Researcher: The target is a DNA repair protein from Pasteurella multocida, possibly only one domain of it, and the binder is a nanobody.
Target sequence: MFIQNLNKEQQSAFLFLAQELIKADGTLEKAEVAILETLKQQTFPDTTEKEIALDKLPQVFNTKIATNSALLELIAIAHADEQYHENEKSLISTYAQAFNVNQDTLFLLETWVKKQIELSKEAMQLLNQ
Starting nanobody: QVQLQESGGGLVQAGGSLKLSCTASGLRFSIARMGWFRQIARKKREFVASIFGDGAITNYLDSVKGRFIISRDDAKNTLYLQMNSLKPEDTAVYYCAATLRVSMKGPRTGFDYWGQGTQVTVSS

Predicted starting complex, target first:
Amino acid sequence: MFIQNLNKEQQSAFLFLAQELIKADGTLEKAEVAILETLKQQTFPDTTEKEIALDKLPQVFNTKIATNSALLELIAIAHADEQYHENEKSLISTYAQAFNVNQDTLFLLETWVKKQIELSKEAMQLLNQ
Amino acid sequence: QVQLQESGGGLVQAGGSLKLSCTASGLRFSIARMGWFRQIARKKREFVASIFGDGAITNYLDSVKGRFIISRDDAKNTLYLQMNSLKPEDTAVYYCAATLRVSMKGPRTGFDYWGQGTQVTVSS
């Protein structure tokens, strides 16, 4: 639930980055639209994706909280189908470089997302007892 | 200001190999999507290959897949195209291209920056 840490401009840029990440895993156009609409439900009203060049990311995401919130959400999207594909991993790494986030921080963020997924799986197993 | 400079073109016999290079300045090379295009005489410029990220995301024109290898050296800000098993139909002016836009739907379009081109001639 980190989209709420972003302002409207940051949310529009985030939606664009998310769209390109979803496309990188070969998702069909209709499934792509459905995923984007689900993300838009977490944004301010009338927020739509807005293209941004990678070298402009630090200007728009100008705080550590905004940057790390965006990266956490993007990493979570990349793990949504229970697979972390090579293309998505490469794109996430490129996003981190563009955000000026070092490899150690990226590793911590990725590790946190994996832990959250594992906790969710354990919860579902408990609910089925 | 972004500058792209190709080198390594020339004359080669069919079945031979060439390696093209493109040096880039004025952009953050490591986050750029880089590509090679070619223009065969009297035809529209066509996509040849592209590379993005740490080199894991590559795309090739079907007719060059398996013969051409795109690569990048981020430390040297240099893009490469290794061209093997060259055919006379590969004769063209080859262009280096770059973009800082992220678009996976159009690996063959949307390039903002272009080099001057280098001639590759494959004799039969």
Residues are numbered sequentially along each chain, not by an antibody scheme. The structures are computed, and each effect comes from comparing how a structure prediction model scores the interfaces, so nothing here is measured. Does the nanobody bind the target better with D112S, near the end of CDR3?

Modeller: Yes, much better, by prediction. Yet neither the old Asp112 nor the new Ser112 has a steady contact with the target, so the contacts don't explain the gain. The change removes a negative charge, and any benefit is presumably indirect, perhaps through the loop itself. D112S is carried forward as the reference.

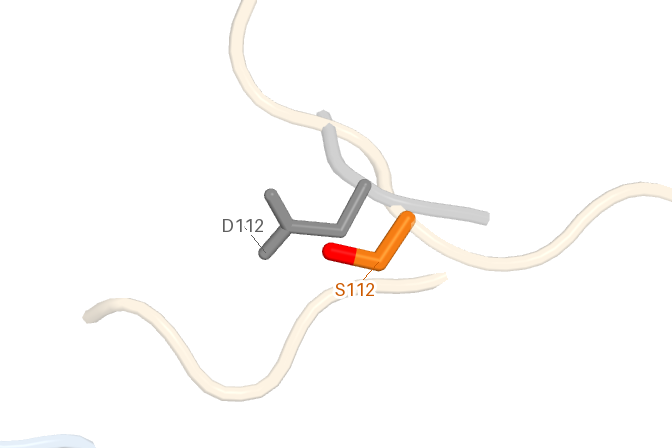
Close-up of D112S, with the old side chain in gray and the new one in orange; target residues would be blue, but none is close enough to be drawn. Throughout, dashed lines are the polar contacts of just the one model drawn; the discussion ignores those that don't recur across predictions.

Researcher: Help me understand the effect of S30R/V102I, one change in CDR1 and one in CDR3, on how well the nanobody recognises the target.

Modeller: Predicted recognition suffers. In the reference, the nanobody's Ser30 hydrogen-bonds to the target's Gln97. Arg30 keeps that bond and also lies against Gln97. Val102 nestles among the target's Phe16, Glu20 and Leu54, and Ile102 reaches Tyr95 as well. On paper both changes add contact, so the contacts don't account for the loss, and this mutant can't say which change is responsible. The reference stays as it was.

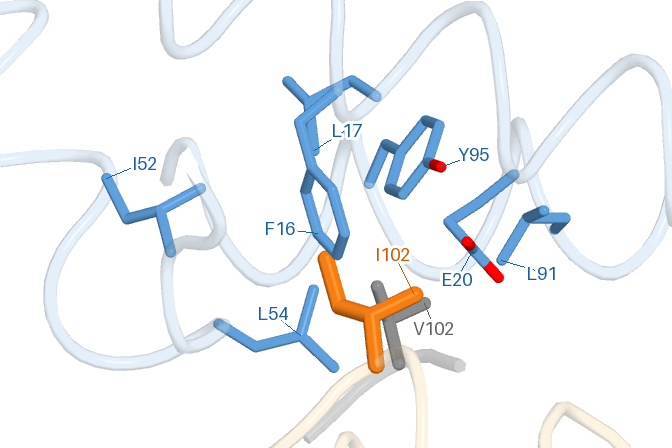
Close-up of V102I from the double mutant, with Phe16, Leu17, Glu20, Ile52, Leu54, Leu91 and Tyr95 of the target.

Researcher: Then take V102I by itself. Tighter, looser, or the same binding?

Modeller: Looser, the model predicts. Ile102 again touches Phe16, Glu20, Leu54 and Tyr95, and the nanobody's Ile31 gains a contact with the target's Asp55. So V102I is unfavorable even without S30R, although its contact list is longer. More neighbors don't guarantee a better interface, and the list doesn't show what is lost. What S30R contributes remains open. Val102 stays in the reference.

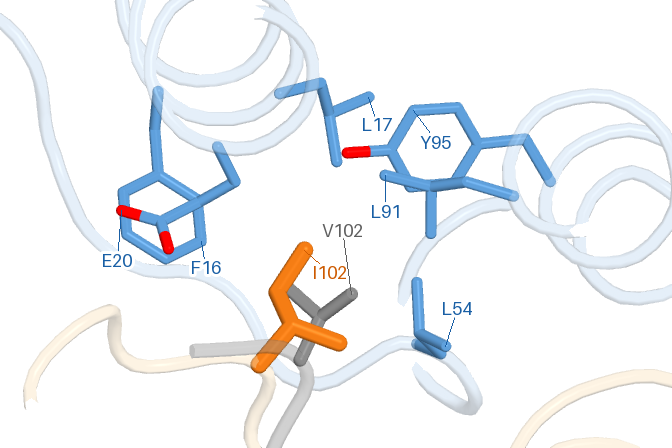
Close-up of V102I alone, with Phe16, Leu17, Glu20, Leu54, Leu91 and Tyr95 of the target.

Researcher: Does the nanobody bind better with L100Y/M104F, two changes in CDR3?

Modeller: Yes, better, according to the prediction. Leu100 touches the target's Asp55, and its backbone hydrogen-bonds with the backbone of Leu54. Tyr100 keeps both and adds contact with Ala53. Met104 lies against Glu20 and Ala24, while Phe104 lies against Lys23 and Ala24; in both cases the residue's backbone hydrogen-bonds to Glu20. Ile31 also gains contact with Asp55. A likely reason is that two broad aromatic rings cover more of the surface, but the changes came together, so neither can claim the credit. Both are carried forward, and the reference now has Tyr100 and Phe104.

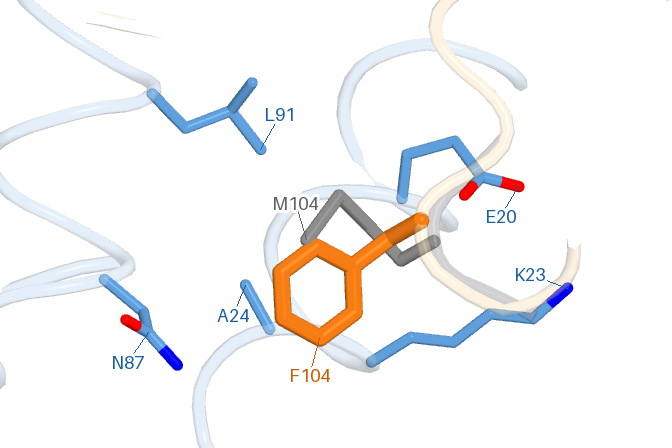
Close-up of M104F, with Glu20, Lys23, Ala24, Asn87 and Leu91 of the target.

Researcher: How does Y100T affect recognition of the target?

Modeller: Recognition is predicted to suffer badly. Tyr100 in the reference rests against Ala53 and Asp55 and shares the backbone bond with Leu54. With Thr100 the model gives no binding pose it trusts, so there are no new contacts to compare. Threonine is small and has no ring, so it probably can't cover the surface that tyrosine does. Tyr100 stays.

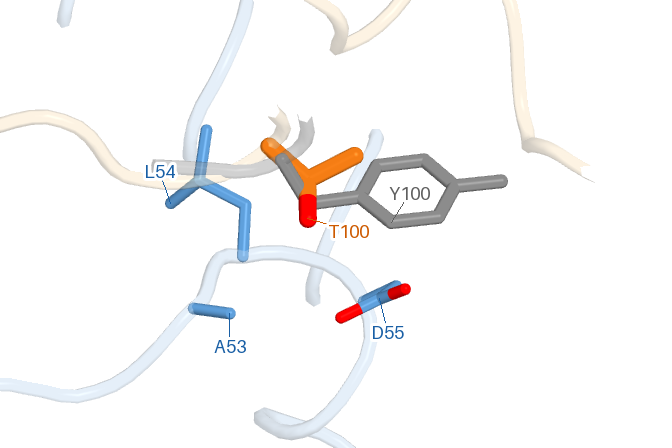
Close-up of Y100T, with Ala53, Leu54 and Asp55 of the target.

Researcher: Give me a verdict on D54Y/V102L, which pairs a CDR2 change with a CDR3 one: tighter, looser, or the same?

Modeller: About the same, as predicted. Asp54 hydrogen-bonds to the target's Ser90 through both its side chain and its backbone. Tyr54 keeps the backbone bond, gains a hydrogen bond to Glu86, and lies against Glu86, Ser90 and Ser93. Leu102 keeps Val102's neighbors and adds Tyr95. Meanwhile, Phe104 loses its backbone bond to Glu20. Gains and losses may roughly cancel, but the pair can't show what either change does alone. The reference is unchanged.

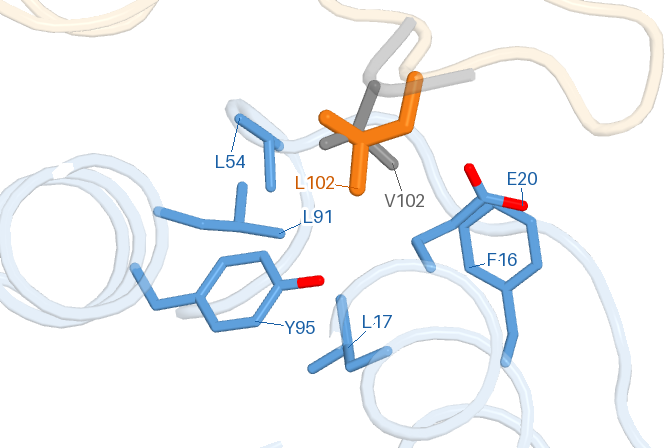
Close-up of V102L from the double mutant, with Phe16, Leu17, Glu20, Leu54, Leu91 and Tyr95 of the target.

Researcher: Back to position 100. Does the nanobody bind better with Y100H?

Modeller: No, worse, in the model's estimate. His100 keeps the backbone bond with Leu54 and the contact with Asp55, and it even gains a hydrogen bond to Asp55. What it loses is the contact with Ala53. Histidine's ring is smaller and more polar than tyrosine's, so it probably covers this patch less well, and the added bond doesn't make up for that. Tyr100 remains in the reference.

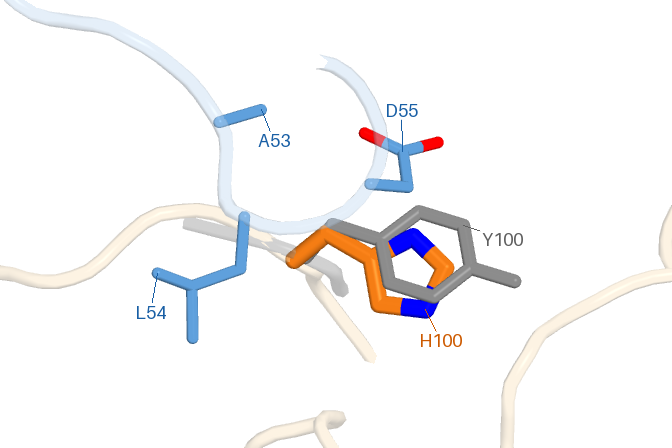
Close-up of Y100H, with Ala53, Leu54 and Asp55 of the target.

Researcher: What does S103T, also in CDR3, do to recognition?

Modeller: Recognition looks essentially the same in the prediction. Ser103 only grazes the target's Glu20, and Thr103 grazes Glu20 and Glu51. The two side chains are alike, differing by one methyl group, and neither has a firm hold on the target, so a small effect is unsurprising. The reference keeps Ser103.

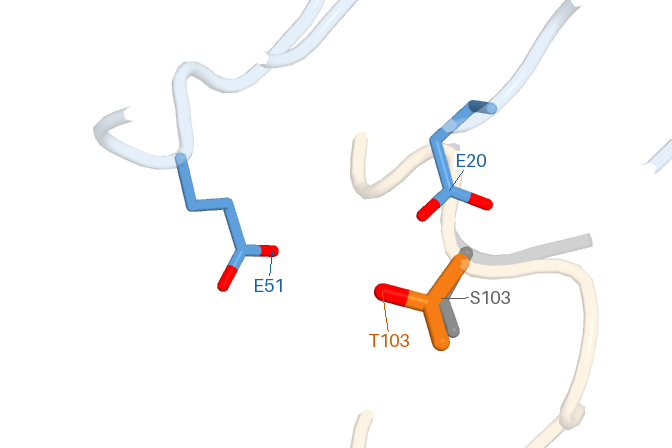
Close-up of S103T, with Glu20 and Glu51 of the target.

Researcher: And K105W, further along the same loop: tighter, looser, or the same?

Modeller: Much looser, by prediction. Lys105 lies alongside the target's Lys23, and with Trp105 the model no longer offers a pose it trusts. Two lysines carry like charges, so the known contact gives no obvious reason for lysine to be favored. Tryptophan's bulk may simply not be accommodated, but that is a guess. Lys105 stays.

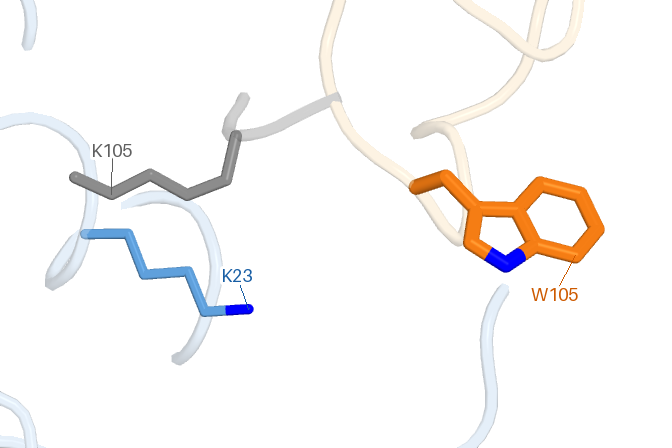
Close-up of K105W, with the variant laid onto the earlier design's pose beside Lys23 of the target.

Researcher: Does the nanobody bind better with Y100N?

Modeller: No, far worse, the model predicts. As with Y100T, no trustworthy pose comes back, so the contacts Tyr100 makes with Ala53, Leu54 and Asp55 have nothing to be compared with. Asparagine is small, polar and ringless, which fits the idea that this position needs a large aromatic side chain. Tyr100 stays in the reference.

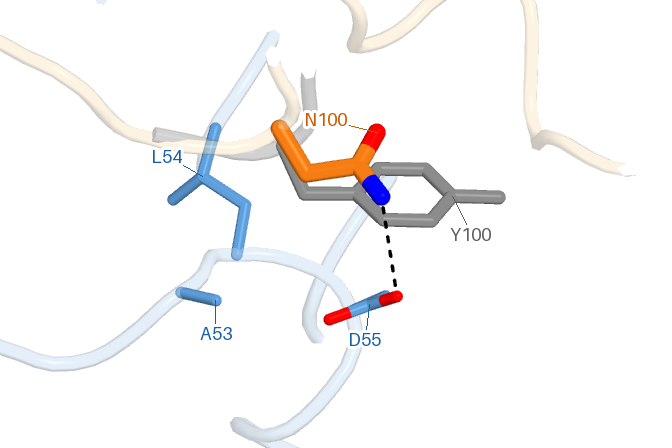
Close-up of Y100N, with Ala53, Leu54 and Asp55 of the target.

Researcher: Moving to CDR1, how does I31V affect recognition?

Modeller: Predicted recognition suffers. Ile31 touches five target residues: Leu54, Asp55, Thr94, Gln97 and Ala98. Val31 keeps only Gln97 and Ala98. Valine is just one carbon shorter, and that is probably enough to leave part of the surface uncovered. The reference keeps Ile31.

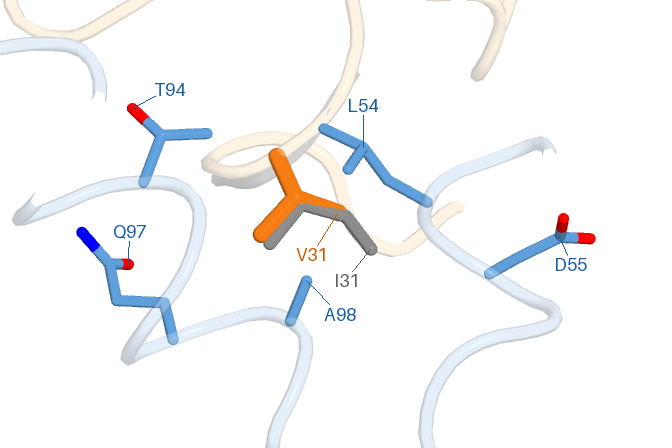
Close-up of I31V, with Leu54, Asp55, Thr94, Gln97 and Ala98 of the target.

Researcher: And I31R at that same position: tighter, looser, or the same?

Modeller: Much looser, as computed. The model finds no pose it is sure of, so Ile31's contacts have no counterpart. Arginine is long and charged, a poor substitute for a compact greasy side chain among neighbors such as Leu54 and Ala98, and that probably explains the result. Ile31 stays.

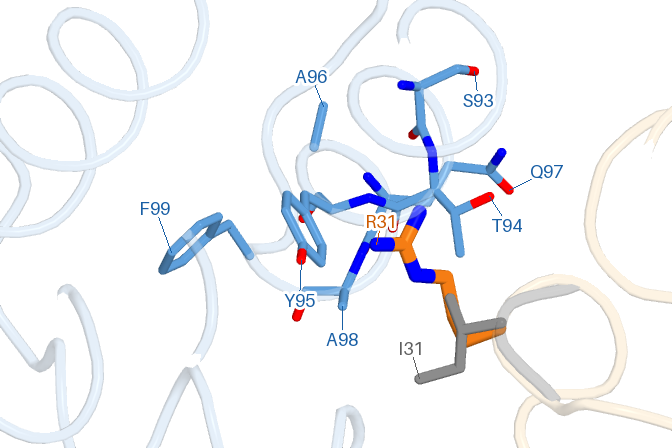
Close-up of I31R, with the variant laid onto the earlier design's pose near Ser93, Thr94, Tyr95, Ala96, Gln97, Ala98 and Phe99 of the target.

Researcher: Does A56G, in CDR2, make the nanobody bind better?

Modeller: No, about the same, in the prediction. Ala56 rests against the target's Glu86, and Gly56 has no steady contact. Nearby, though, Asp54 gains a hydrogen bond to Ser93, and Gly55 gains one from its backbone to Ser90. Those gains may offset the lost contact, which was small to begin with. The reference keeps Ala56.

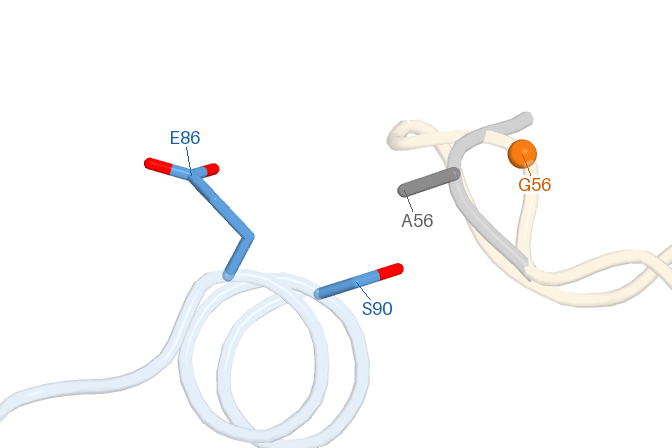
Close-up of A56G, with Glu86 and Ser90 of the target.

Researcher: What happens to recognition with I31Y/K105E, one change in CDR1 and one in CDR3?

Modeller: Recognition is predicted to suffer severely, again with no pose the model trusts. The mutant gives up Ile31's greasy contacts and also puts a negative charge where Lys105 sits beside Lys23. Opposite charges might be expected to help there, but no benefit shows. Because the changes came together, the blame can't be divided. The reference stands.

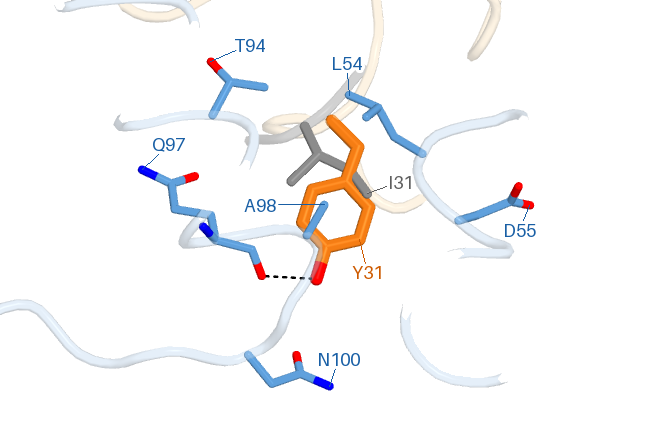
Close-up of I31Y from the double mutant, with Leu54, Asp55, Thr94, Gln97, Ala98 and Asn100 of the target.

Researcher: Give a verdict on G106N, next to Lys105 in CDR3: tighter, looser, or the same?

Modeller: Tighter, the model predicts. Neither Gly106 nor Asn106 has a steady contact with the target, so the contacts don't explain it. Glycine is the most flexible residue, so asparagine may steady the loop, though that is only an inference. G106N is carried forward.

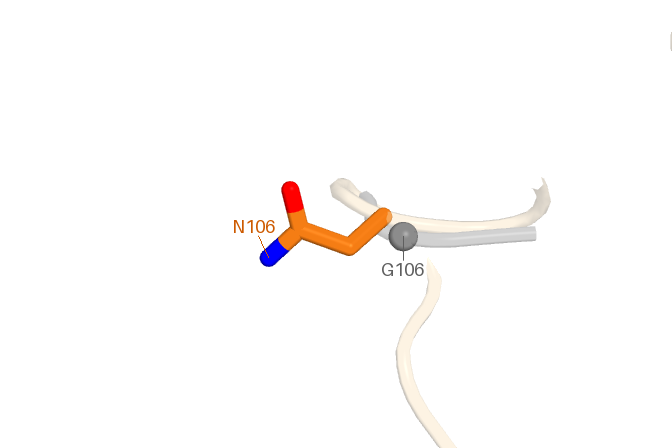
Close-up of G106N, where no target residue is close enough to be drawn.

Researcher: So which design ends up best?

Modeller: The one combining D112S, L100Y, M104F and G106N, all in CDR3. It is predicted to be far better than the starting nanobody, and the model is confident of its interface.
Final design: QVQLQESGGGLVQAGGSLKLSCTASGLRFSIARMGWFRQIARKKREFVASIFGDGAITNYLDSVKGRFIISRDDAKNTLYLQMNSLKPEDTAVYYCAATYRVSFKNPRTGFSYWGQGTQVTVSS

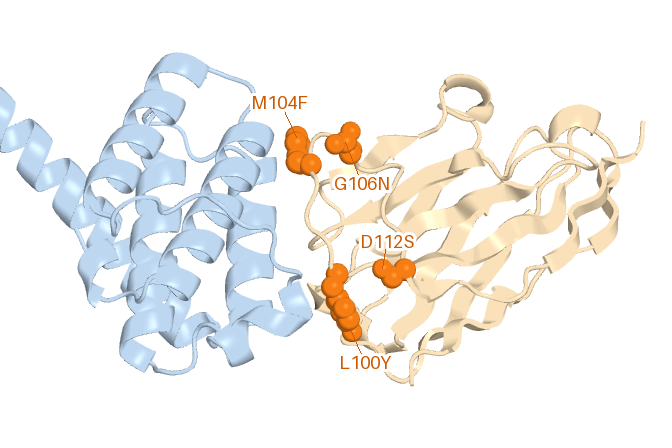
The whole final complex, with the target in pale blue, the nanobody in pale orange, and the side chains that differ from the start shown as orange spheres.

Researcher: What does this target want from a binder, then?

Modeller: The predictions favor a greasy, well-fitted center with polar bonds around it. Position 31 wants isoleucine: valine falls short, and arginine does much worse. Position 100 wants a large aromatic. Tyrosine outranks histidine, and threonine and asparagine fare worst, though its advantage over leucine was seen only alongside M104F. Valine suits position 102 better than isoleucine does, while leucine was tried only together with D54Y. Phe104, over Lys23 and Ala24, looks useful, but it was never tested alone.

Around that center, Arg28 hydrogen-bonds to the target's Gln97, Ala98 and Asn100, Ser30 to Gln97, and Asp54 to Ser90, while Arg101 forms a salt bridge with Glu51. Phe52 sits against Leu54, Leu91 and Thr94, and Ile57 against Asn87 and Ser90. Of these, Arg28, Phe52, Ile57 and Arg101 were never varied, so their value is inferred from contacts alone.

The things to avoid are small polar residues at 100, a charge at 31, and tryptophan at 105. Positions 56 and 103 seem tolerant of the small changes tried. Finally, residues that don't touch the target deserve attention too: D112S and G106N are both predicted to help, for reasons the contacts don't reveal.